Side-chain choices in a minibinder against nucleoside 2-deoxyribosyltransferase

The binder covers a surface of helices and loops on a nucleoside 2-deoxyribosyltransferase from Candidatus Paceibacterota. Aromatic and aliphatic side chains lie there among exposed backbone groups and charged residues.

Target sequence: MKIFFSTSPRAKQDYSQEIERIYSYLDKNGLQLTDEIIRNVTEDEFYSWNDAQRKKYYVNTMHAIKKADICIFEATYPSLGVGHLINQALINGKPVITMYTNGKKPFMLDSADIDKITLVEYDKTNLETVLSSALEYAKEDSDVRFDFLISAAIGRYLNWISRVKKIPRSVFLRGMIEERMKADAEYGEV

Starting binder, 63 residues: SEERERIIEIIKEKLGAYDAGFAKFFLSNGLYDEFIEFLESYIRTFGALDDEEIQWIKSVLRR

A model of the two together, with the target as the first chain:
Amino acid sequence: MKIFFSTSPRAKQDYSQEIERIYSYLDKNGLQLTDEIIRNVTEDEFYSWNDAQRKKYYVNTMHAIKKADICIFEATYPSLGVGHLINQALINGKPVITMYTNGKKPFMLDSADIDKITLVEYDKTNLETVLSSALEYAKEDSDVRFDFLISAAIGRYLNWISRVKKIPRSVFLRGMIEERMKADAEYGEV
Amino acid sequence: SEERERIIEIIKEKLGAYDAGFAKFFLSNGLYDEFIEFLESYIRTFGALDDEEIQWIKSVLRR
């Protein structure tokens, strides 16, 4: 499984430990990164590059997104560049995981495309657990769109449980159905 | 142009050197509509640029 991960180099000033925990988790779980250039580049280095160097970075980054099975972004620090890369991943039909902390939710993700993005808040105690859950969810290769009406009461419960568990409503619902699928022994008889 | 350099300086001051380097990329490659779209939706809501700055940038790039 191939992963594209990115964040703003500026975020390293305040979130370097969190960013390195993400890299360590991906490596420890055998997830191959399609690119690691941004991991070791400072924002001042990026700014000092000439036009050819920035263009090469951009072209290589677009290629790395296209090669990935899943794209992951740490988006706590507001960034034009990160927002652009998220949009490019969505345009290329990639599952997107966007992680943030300290209540700094990326507001640009409240559009009609929110169901295409797994947006998750993490903290210092649960980063790996949140990332593991989001990755397990994003690994489904042949998603089928299924729509139905729900009562206002169900809607309010889904909003509440989503806030409590800090996961998207769709992630919670799929998890519930998957638990039931495991419990139905007759279904598992293939 | 001198105006495009001023745009990059504004981004560097408000958003830092990474996004300013990205701004250099957009402007050097004529990706003006993409740059404006992200300025209006992403940056204005965080209060990094005021409406006057955004309108000035749009006027420079849409000439």
């Amino acid at each position: 499984m191939k992963i594209f991960f990115s964040t703003s180099p500026r975020a390293k000033q305040d979130y370097s430990q969190e960013i390195e925990r993400i890299y360590s988790y991906l490596d420890k779980n055998g997830l191959q990164l399609t690119d690691e250039i941004i991991r070791n580049v400072t924002e001042d280095e990026f700014y000092s590059w000439n036009d050819a160097q920035r263009k090469k970075y951009y072209v290589n980054t677009m290629h790395a997104i296209k090669k990935a099975d899943i794209c992951i972004f740490e988006a706590t620090y507001p960034s034009l560049g990160v927002g652009h890369l998220i949009n490019q991943a969505l345009i290329n039909g990639k599952p997107v995981i966007t992680m943030y902390t300290n209540g700094k939710k990326p507001f640009m993700l409240d559009s009609a495309d929110i169901d295409k993005i797994t947006l998750v808040e993490y903290d210092k105690t649960n980063l790996e657990t949140v990332l593991s859950s989001a990755l397990e969810y994003a690994k489904e290769d042949s998603d089928v769109r299924f729509d139905f009406l729900i009562s206002a009461a169900i809607g309010r419960y889904l909003n509440w449980i989503s806030r409590v568990k800090k996961i998207p409503r769709s992630v919670f619902l799929r998890g519930m159905i998957e638990e039931r699928m495991k419990a139905d022994a007759e279904y598992g008889e293939v | 142009s001198e105006e495009r350099e001023r745009i990059i300086e504004i981004i560097k001051e408000k958003l830092g050197a990474y996004d300013a380097g990205f701004a250099k990329f957009f402007l050097s490659n004529g990706l003006y509509d993409e740059f404006i779209e992200f300025l209006e939706s992403y940056i204005r809501t965080f209060g990094a640029l005021d409406d006057e700055e955004i309108q000035w940038i749009k006027s420079v790039l849409r000439r």

The binder's second helix lies against target F46, Y47, Y58 and the stretch from S79 to L85. Its first helix reaches target R10 and Y47, and its third reaches target P78, L80, H84 and F107. None of these binders has been made or tested, so every structure and outcome is a prediction. Each mutant is built on the best design so far, the incumbent, and compared with it. Replacements always refer to the binder.

We begin with K14E/G16D. Binder K14, in the first helix, grazes target R10, and G16, in the following loop, grazes target R10 and E43. The effect on binding is a probable severe impairment. No reliable pose emerges. Aspartate may strain a turn suited to glycine or repel target E43, but the two replacements cannot be judged separately.

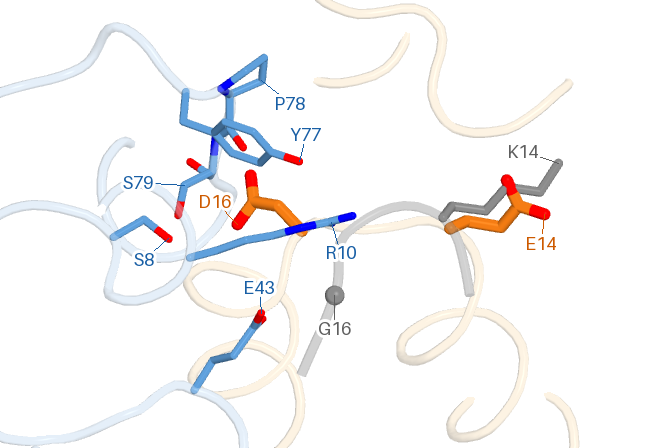
G16D/K14E overlaid on the starting pose near target R10 and E43, with old side chains gray, new ones orange and target residues blue. Each close-up shows one of several predicted models, with close polar atoms joined by dashes; the text goes by what most predictions agree on, which may be fewer bonds.

Y18E changes a second-helix tyrosine that rests against target S8, P9, I38, E43 and F46 and hydrogen-bonds to target Y57. The predicted outcome is a large loss of binding. Glutamate forms hydrogen bonds with target S8 and Y47 but no longer reaches target I38, E43 or Y57, and binder K12 and A17 lose contacts too. A small charged group is probably a poor substitute for a broad ring here.

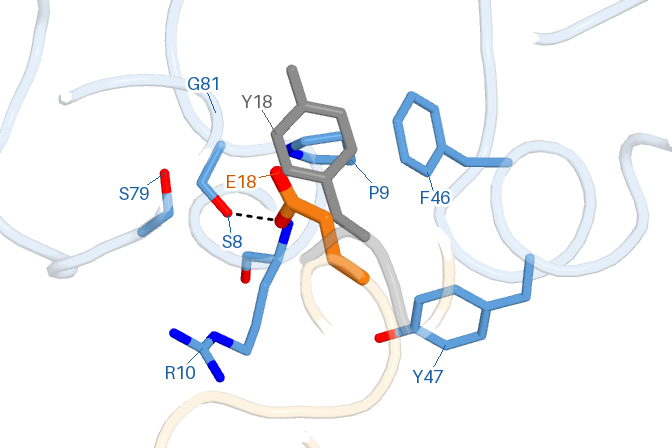
Y18E among target S8, P9, F46 and Y47.

F22W enlarges a second-helix ring surrounded by target F46, Y58, G81, H84 and L85. Swapped into the incumbent, it is predicted to boost binding. Tryptophan keeps all five neighbors and likely fills the space among them more completely. Binder K24 gains a hydrogen bond to the backbone of target Y47, while binder Y18 loses its bond to target Y57. F22W is carried forward.

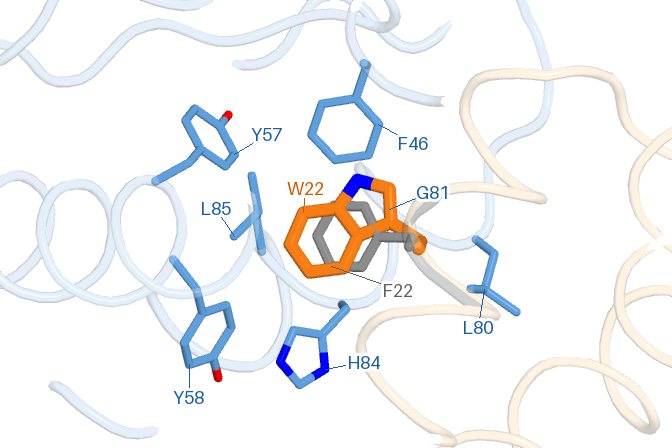
F22W among target F46, Y58, G81, H84 and L85.

A17K lengthens an alanine at the start of the second helix, which touches target E43 and Y47 and hydrogen-bonds to E43 through its backbone. For binding, the replacement is computed to be very harmful. The binder shifts, the lysine finds no stable partner, and binder L15 loses its backbone hydrogen bond to target R10. In this sequence the longer side chain seems to unsettle the docking.

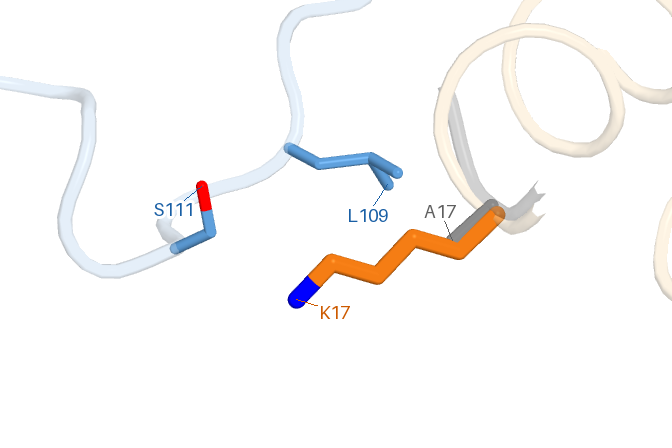
A17K near target L109 and S111, with the earlier binder overlaid on the mutant's pose.

A17K/F25L pairs that lysine, again replacing the alanine beside target E43 and Y47, with a change to second-helix F25, which lies on target R54, K55 and Y58. This mutant is expected to bind more loosely. Now K17 forms a salt bridge with target D44, but L25 misses target K55, and binder G21 loses a backbone hydrogen bond to target R54. The new charge pair apparently does not make up for the losses.

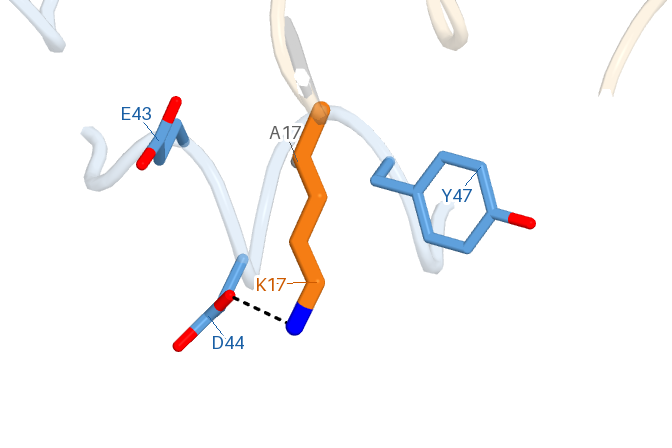
A17K beside target E43, D44 and Y47.

In L15Y/F25M, the outgoing first-helix leucine hydrogen-bonds through its backbone to target R10, and F25 covers target R54, K55 and Y58. With this pair, predicted binding weakens. Y15 keeps the backbone bond and reaches target L80, but binder F26 and F35 both lose L80. M25 gives up target K55, and the G21 bond disappears again. Tyrosine may displace better packing around L80, though either replacement could be responsible.

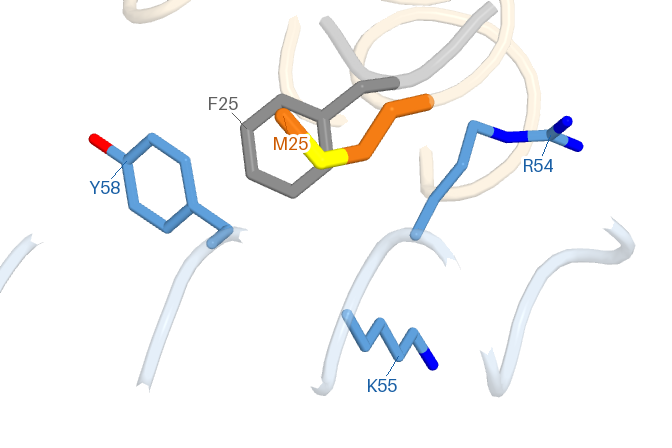
F25M against target R54, K55 and Y58.

F25H/F26M replaces adjacent second-helix rings, F25 on target R54, K55 and Y58, and F26 on target L80 and H84. The effect on binding is a probable major impairment. H25 retains only Y58 and M26 only L80, and the backbone bonds from binder L15 and G21 are lost. Thinning both contacts at once plausibly leaves the helix poorly seated.

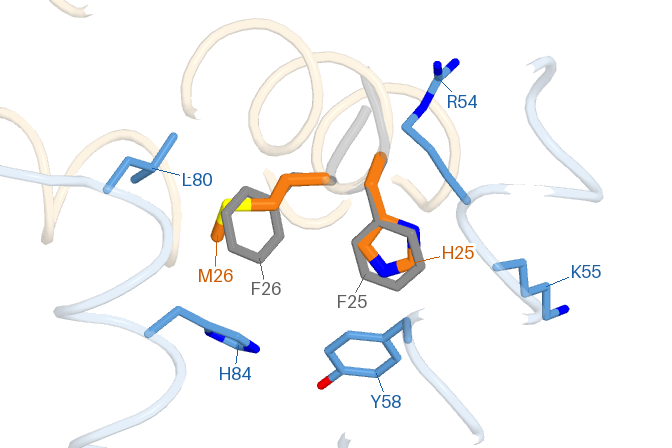
F25H/F26M with target R54, K55, Y58, L80 and H84.

K24F removes a second-helix lysine that lies along target Y47 and R54 and hydrogen-bonds to the Y47 backbone, despite sharing the positive charge of R54. The modelled outcome is a loss of binding. Phenylalanine touches both residues but cannot donate the hydrogen bond, and binder F26 loses target L80. That bond may be worth more than relief from the charge repulsion.

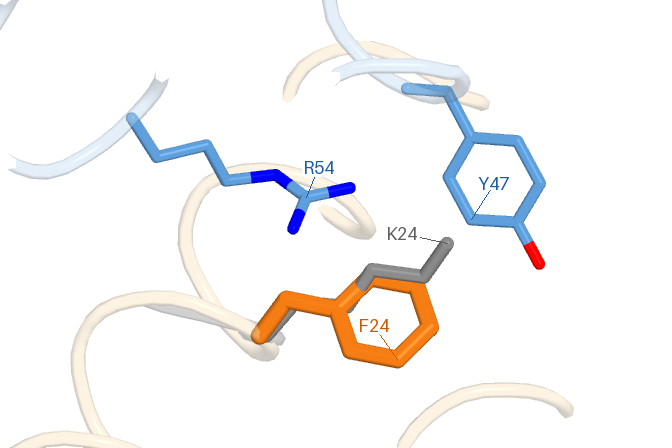
K24F beside target Y47 and R54.

Y18R/F26L changes the tyrosine against target S8, P9, I38, E43 and F46, along with the phenylalanine on target L80 and H84. Swapped into the incumbent, the pair is predicted to impair binding sharply. The model finds no convincing arrangement for the complex. Given Y18E, a charge in place of the ring at 18 is a reasonable suspect, although this mutant does not isolate it.

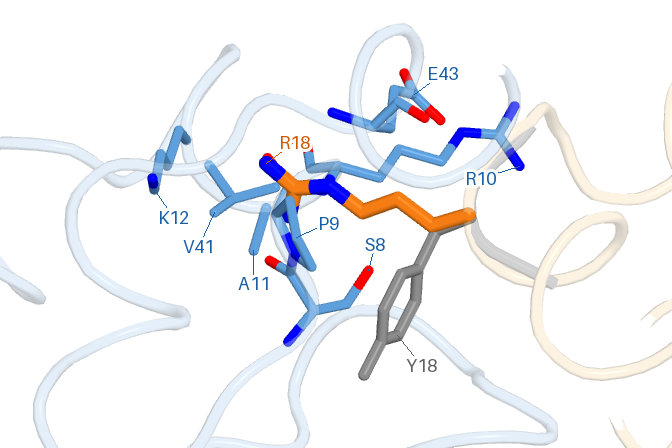
Y18R overlaid on the incumbent's pose near target S8, P9, R10 and E43.

D19M replaces a second-helix aspartate that hydrogen-bonds to target S79 and the backbone of target L80 and G81. For binding, the change is expected to be highly damaging. The binder has no dependable pose. A carboxylate is well suited to accepting bonds from a hydroxyl and consecutive backbone NH groups, and methionine would likely leave them unsatisfied.

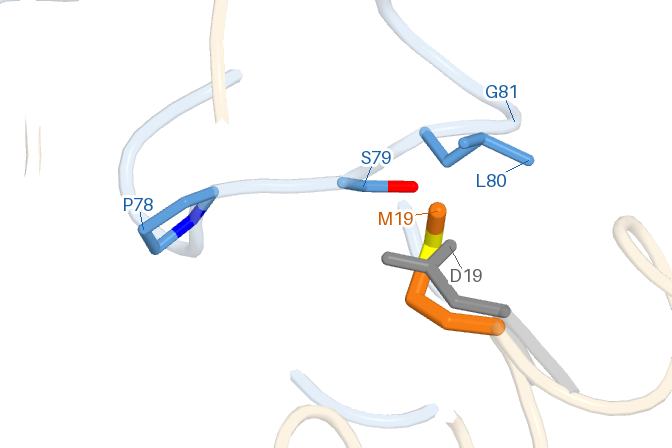
D19M overlaid on the incumbent's pose near target S79, L80 and G81.

K24Y returns to the lysine that touches target Y47 and R54 and bonds to the Y47 backbone. This mutant is predicted to bind far more loosely. The pose moves, tyrosine contacts only R54, and third-helix F38 and T45 lose target G83 and F107, respectively. Both rings tried here forfeit the hydrogen bond, suggesting that a flexible donor fits better.

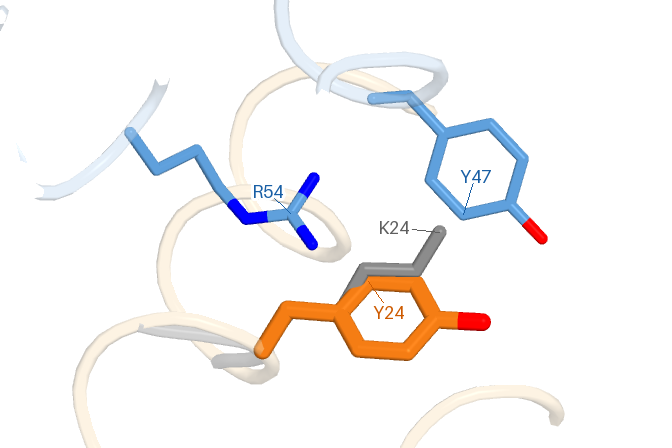
K24Y beside target Y47 and R54.

A20K alters a second-helix alanine that sits against target Y47. With lysine here, computed binding weakens greatly. No trustworthy pose remains. The methyl group probably marks a close approach between the proteins, with too little room for a long, charged side chain.

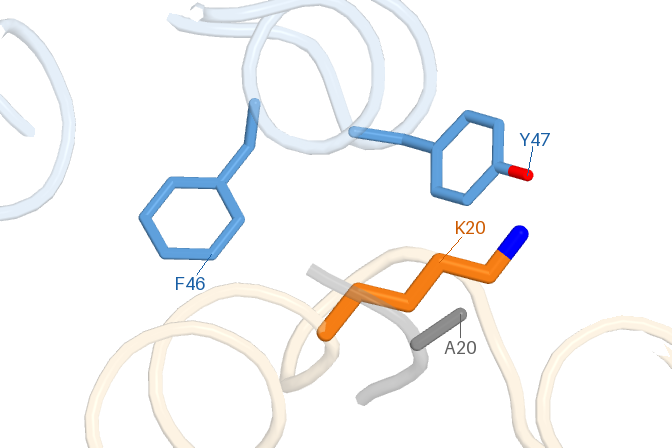
A20K overlaid on the incumbent's pose near target F46 and Y47.

K12E reverses the charge of a first-helix residue resting on target Y47. The effect on binding is a probable impairment. Glutamate stays on Y47 and even adds a hydrogen bond, so the contacts do not explain the result. Repulsion from nearby target E43 and D44 is one possibility.

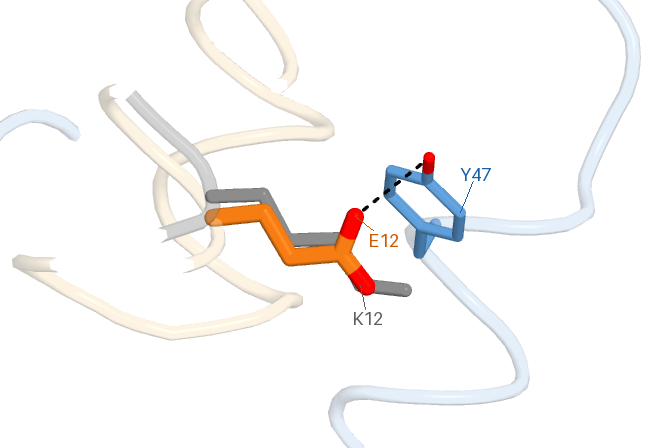
K12E against target Y47.

F25L/F38L trims two rings, F25 on target R54, K55 and Y58, and third-helix F38 on target L80, G83, H84 and N87. The predicted outcome is a gain in binding. The leucines give up K55 and N87, but binder I11 and L15 now reach target L80, and binder N29 hydrogen-bonds to target K55. Smaller side chains may let the helices settle closer, though neither replacement can be credited alone. Both join F22W in the incumbent.

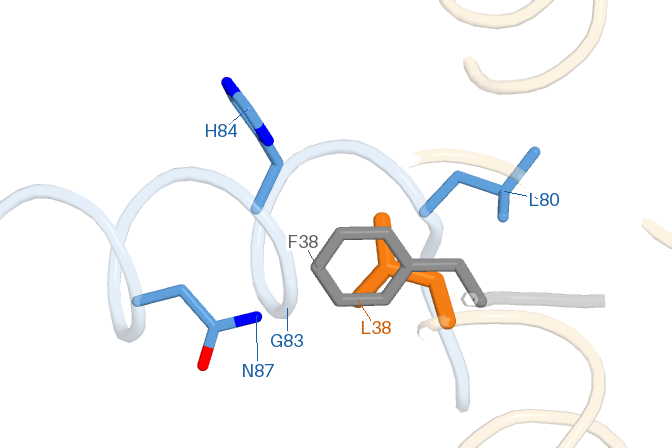
F38L among target L80, G83, H84 and N87.

F35V shortens a third-helix residue that contacts target L80. Swapped into the incumbent, it is computed to impair binding severely. Valine makes no lasting target contact, and three other binder contacts vanish: I11 with target L80, Y18 with target I38, and N29 with target K55. The phenylalanine likely supports the binder's own packing as well as the interface.

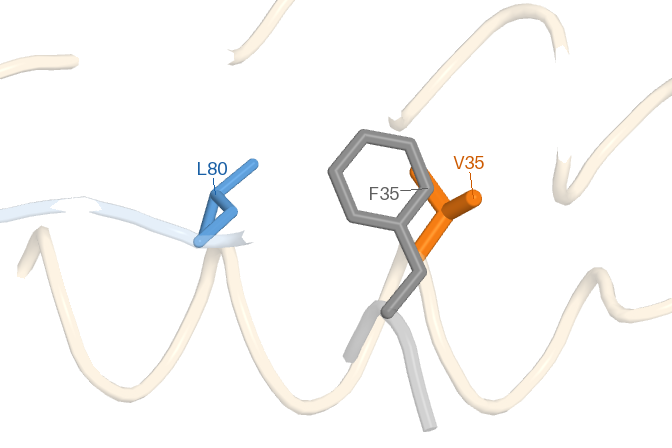
F35V near target L80.

D19I/K24D replaces both the aspartate bonded to target S79, L80 and G81 and the lysine bonded to target Y47. For binding, the pair is predicted to be very harmful. The complex cannot be modelled with confidence. Neither new side chain can reproduce the old hydrogen bonds, and the single mutants at these positions suggest that both changes could contribute.

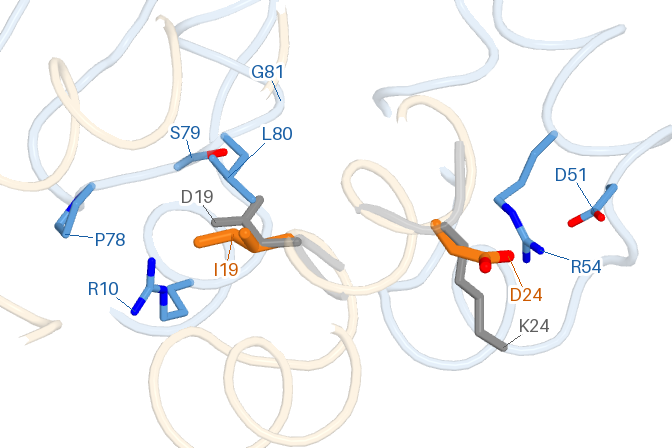
D19I/K24D overlaid on the incumbent's pose near target R54, S79, L80 and G81.

F26L, on its own, changes a ring whose only target contact in the present incumbent is H84. This mutant is expected to bind about as well as the incumbent. Leucine keeps H84. Binder E37 and L38 gain contacts along target F107 to S111, while binder I11, N29 and E34 each lose one. The ring appears dispensable in this setting, but with no gain the incumbent keeps F26.

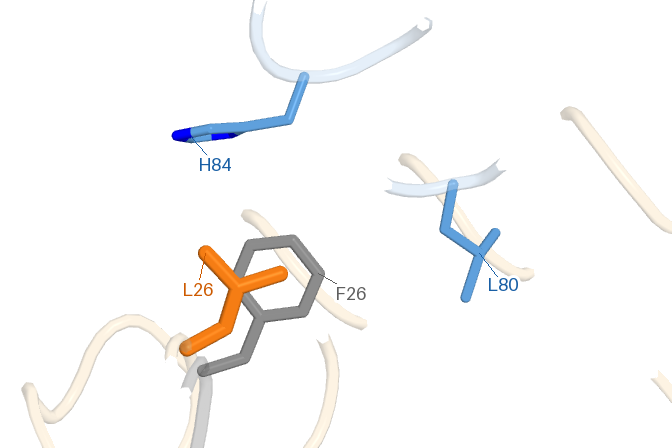
F26L near target L80 and H84.

A17K now enters the F22W/F25L/F38L background, replacing the alanine that touches target E43 and Y47 and bonds to E43 through its backbone. With A17K, predicted binding improves. Lysine loses the backbone bond but keeps both neighbors and forms a salt bridge with target D44, while binder E37 engages target L109 and S111. A17K is carried forward. This sequence differs from the looser A17K/F25L mutant only by F38L, and both form the salt bridge. The lysine's value therefore seems to depend on how the rest of the binder sits.

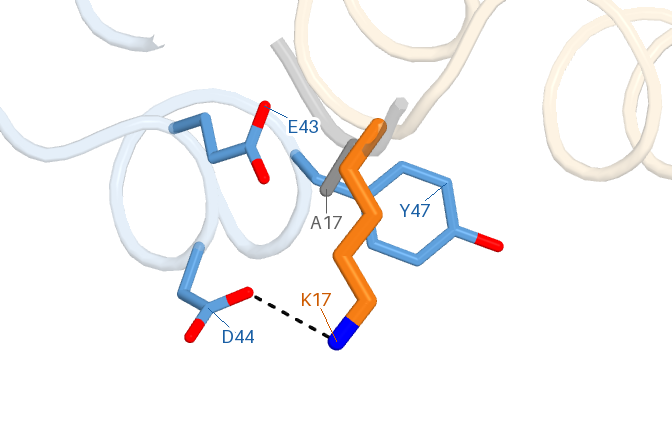
A17K with target E43, D44 and Y47.

The best design overall is A17K/F22W/F25L/F38L. It has a confidently modelled interface and is predicted to bind far better than the starting binder.

Final sequence: SEERERIIEIIKEKLGKYDAGWAKLFLSNGLYDEFIELLESYIRTFGALDDEEIQWIKSVLRR

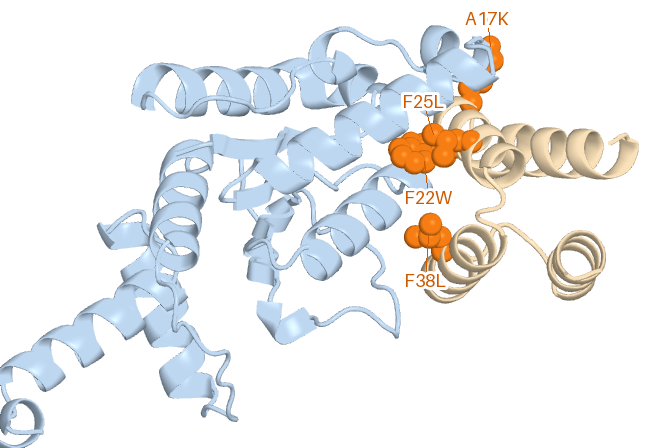
The final complex, with the target pale blue, the binder pale orange and the side chains that differ from the start as orange spheres.

The predictions favor an interface centered on the binder's second helix. They call for an aspartate at 19 to bond with target S79, L80 and G81, a tyrosine at 18 against target P9, I38 and F46, and a tryptophan at 22 among target F46, Y58, H84 and L85. Around target Y47, they favor a small residue at 20 and lysines at 12 and 24, the latter supplying a hydrogen bond.

Binder F35 is best kept large against target L80, whereas leucines at 25 and 38 are favored as a pair, and 26 tolerates phenylalanine or leucine in that background. Lysine at 17 can pair with target D44, but is predicted to help only once both leucines are present. The replacements to avoid are charged residues at 18, nonpolar ones at 19, lysine at 20, rings at 24, valine at 35, glutamate at 12, and the acidic pair at 14 and 16.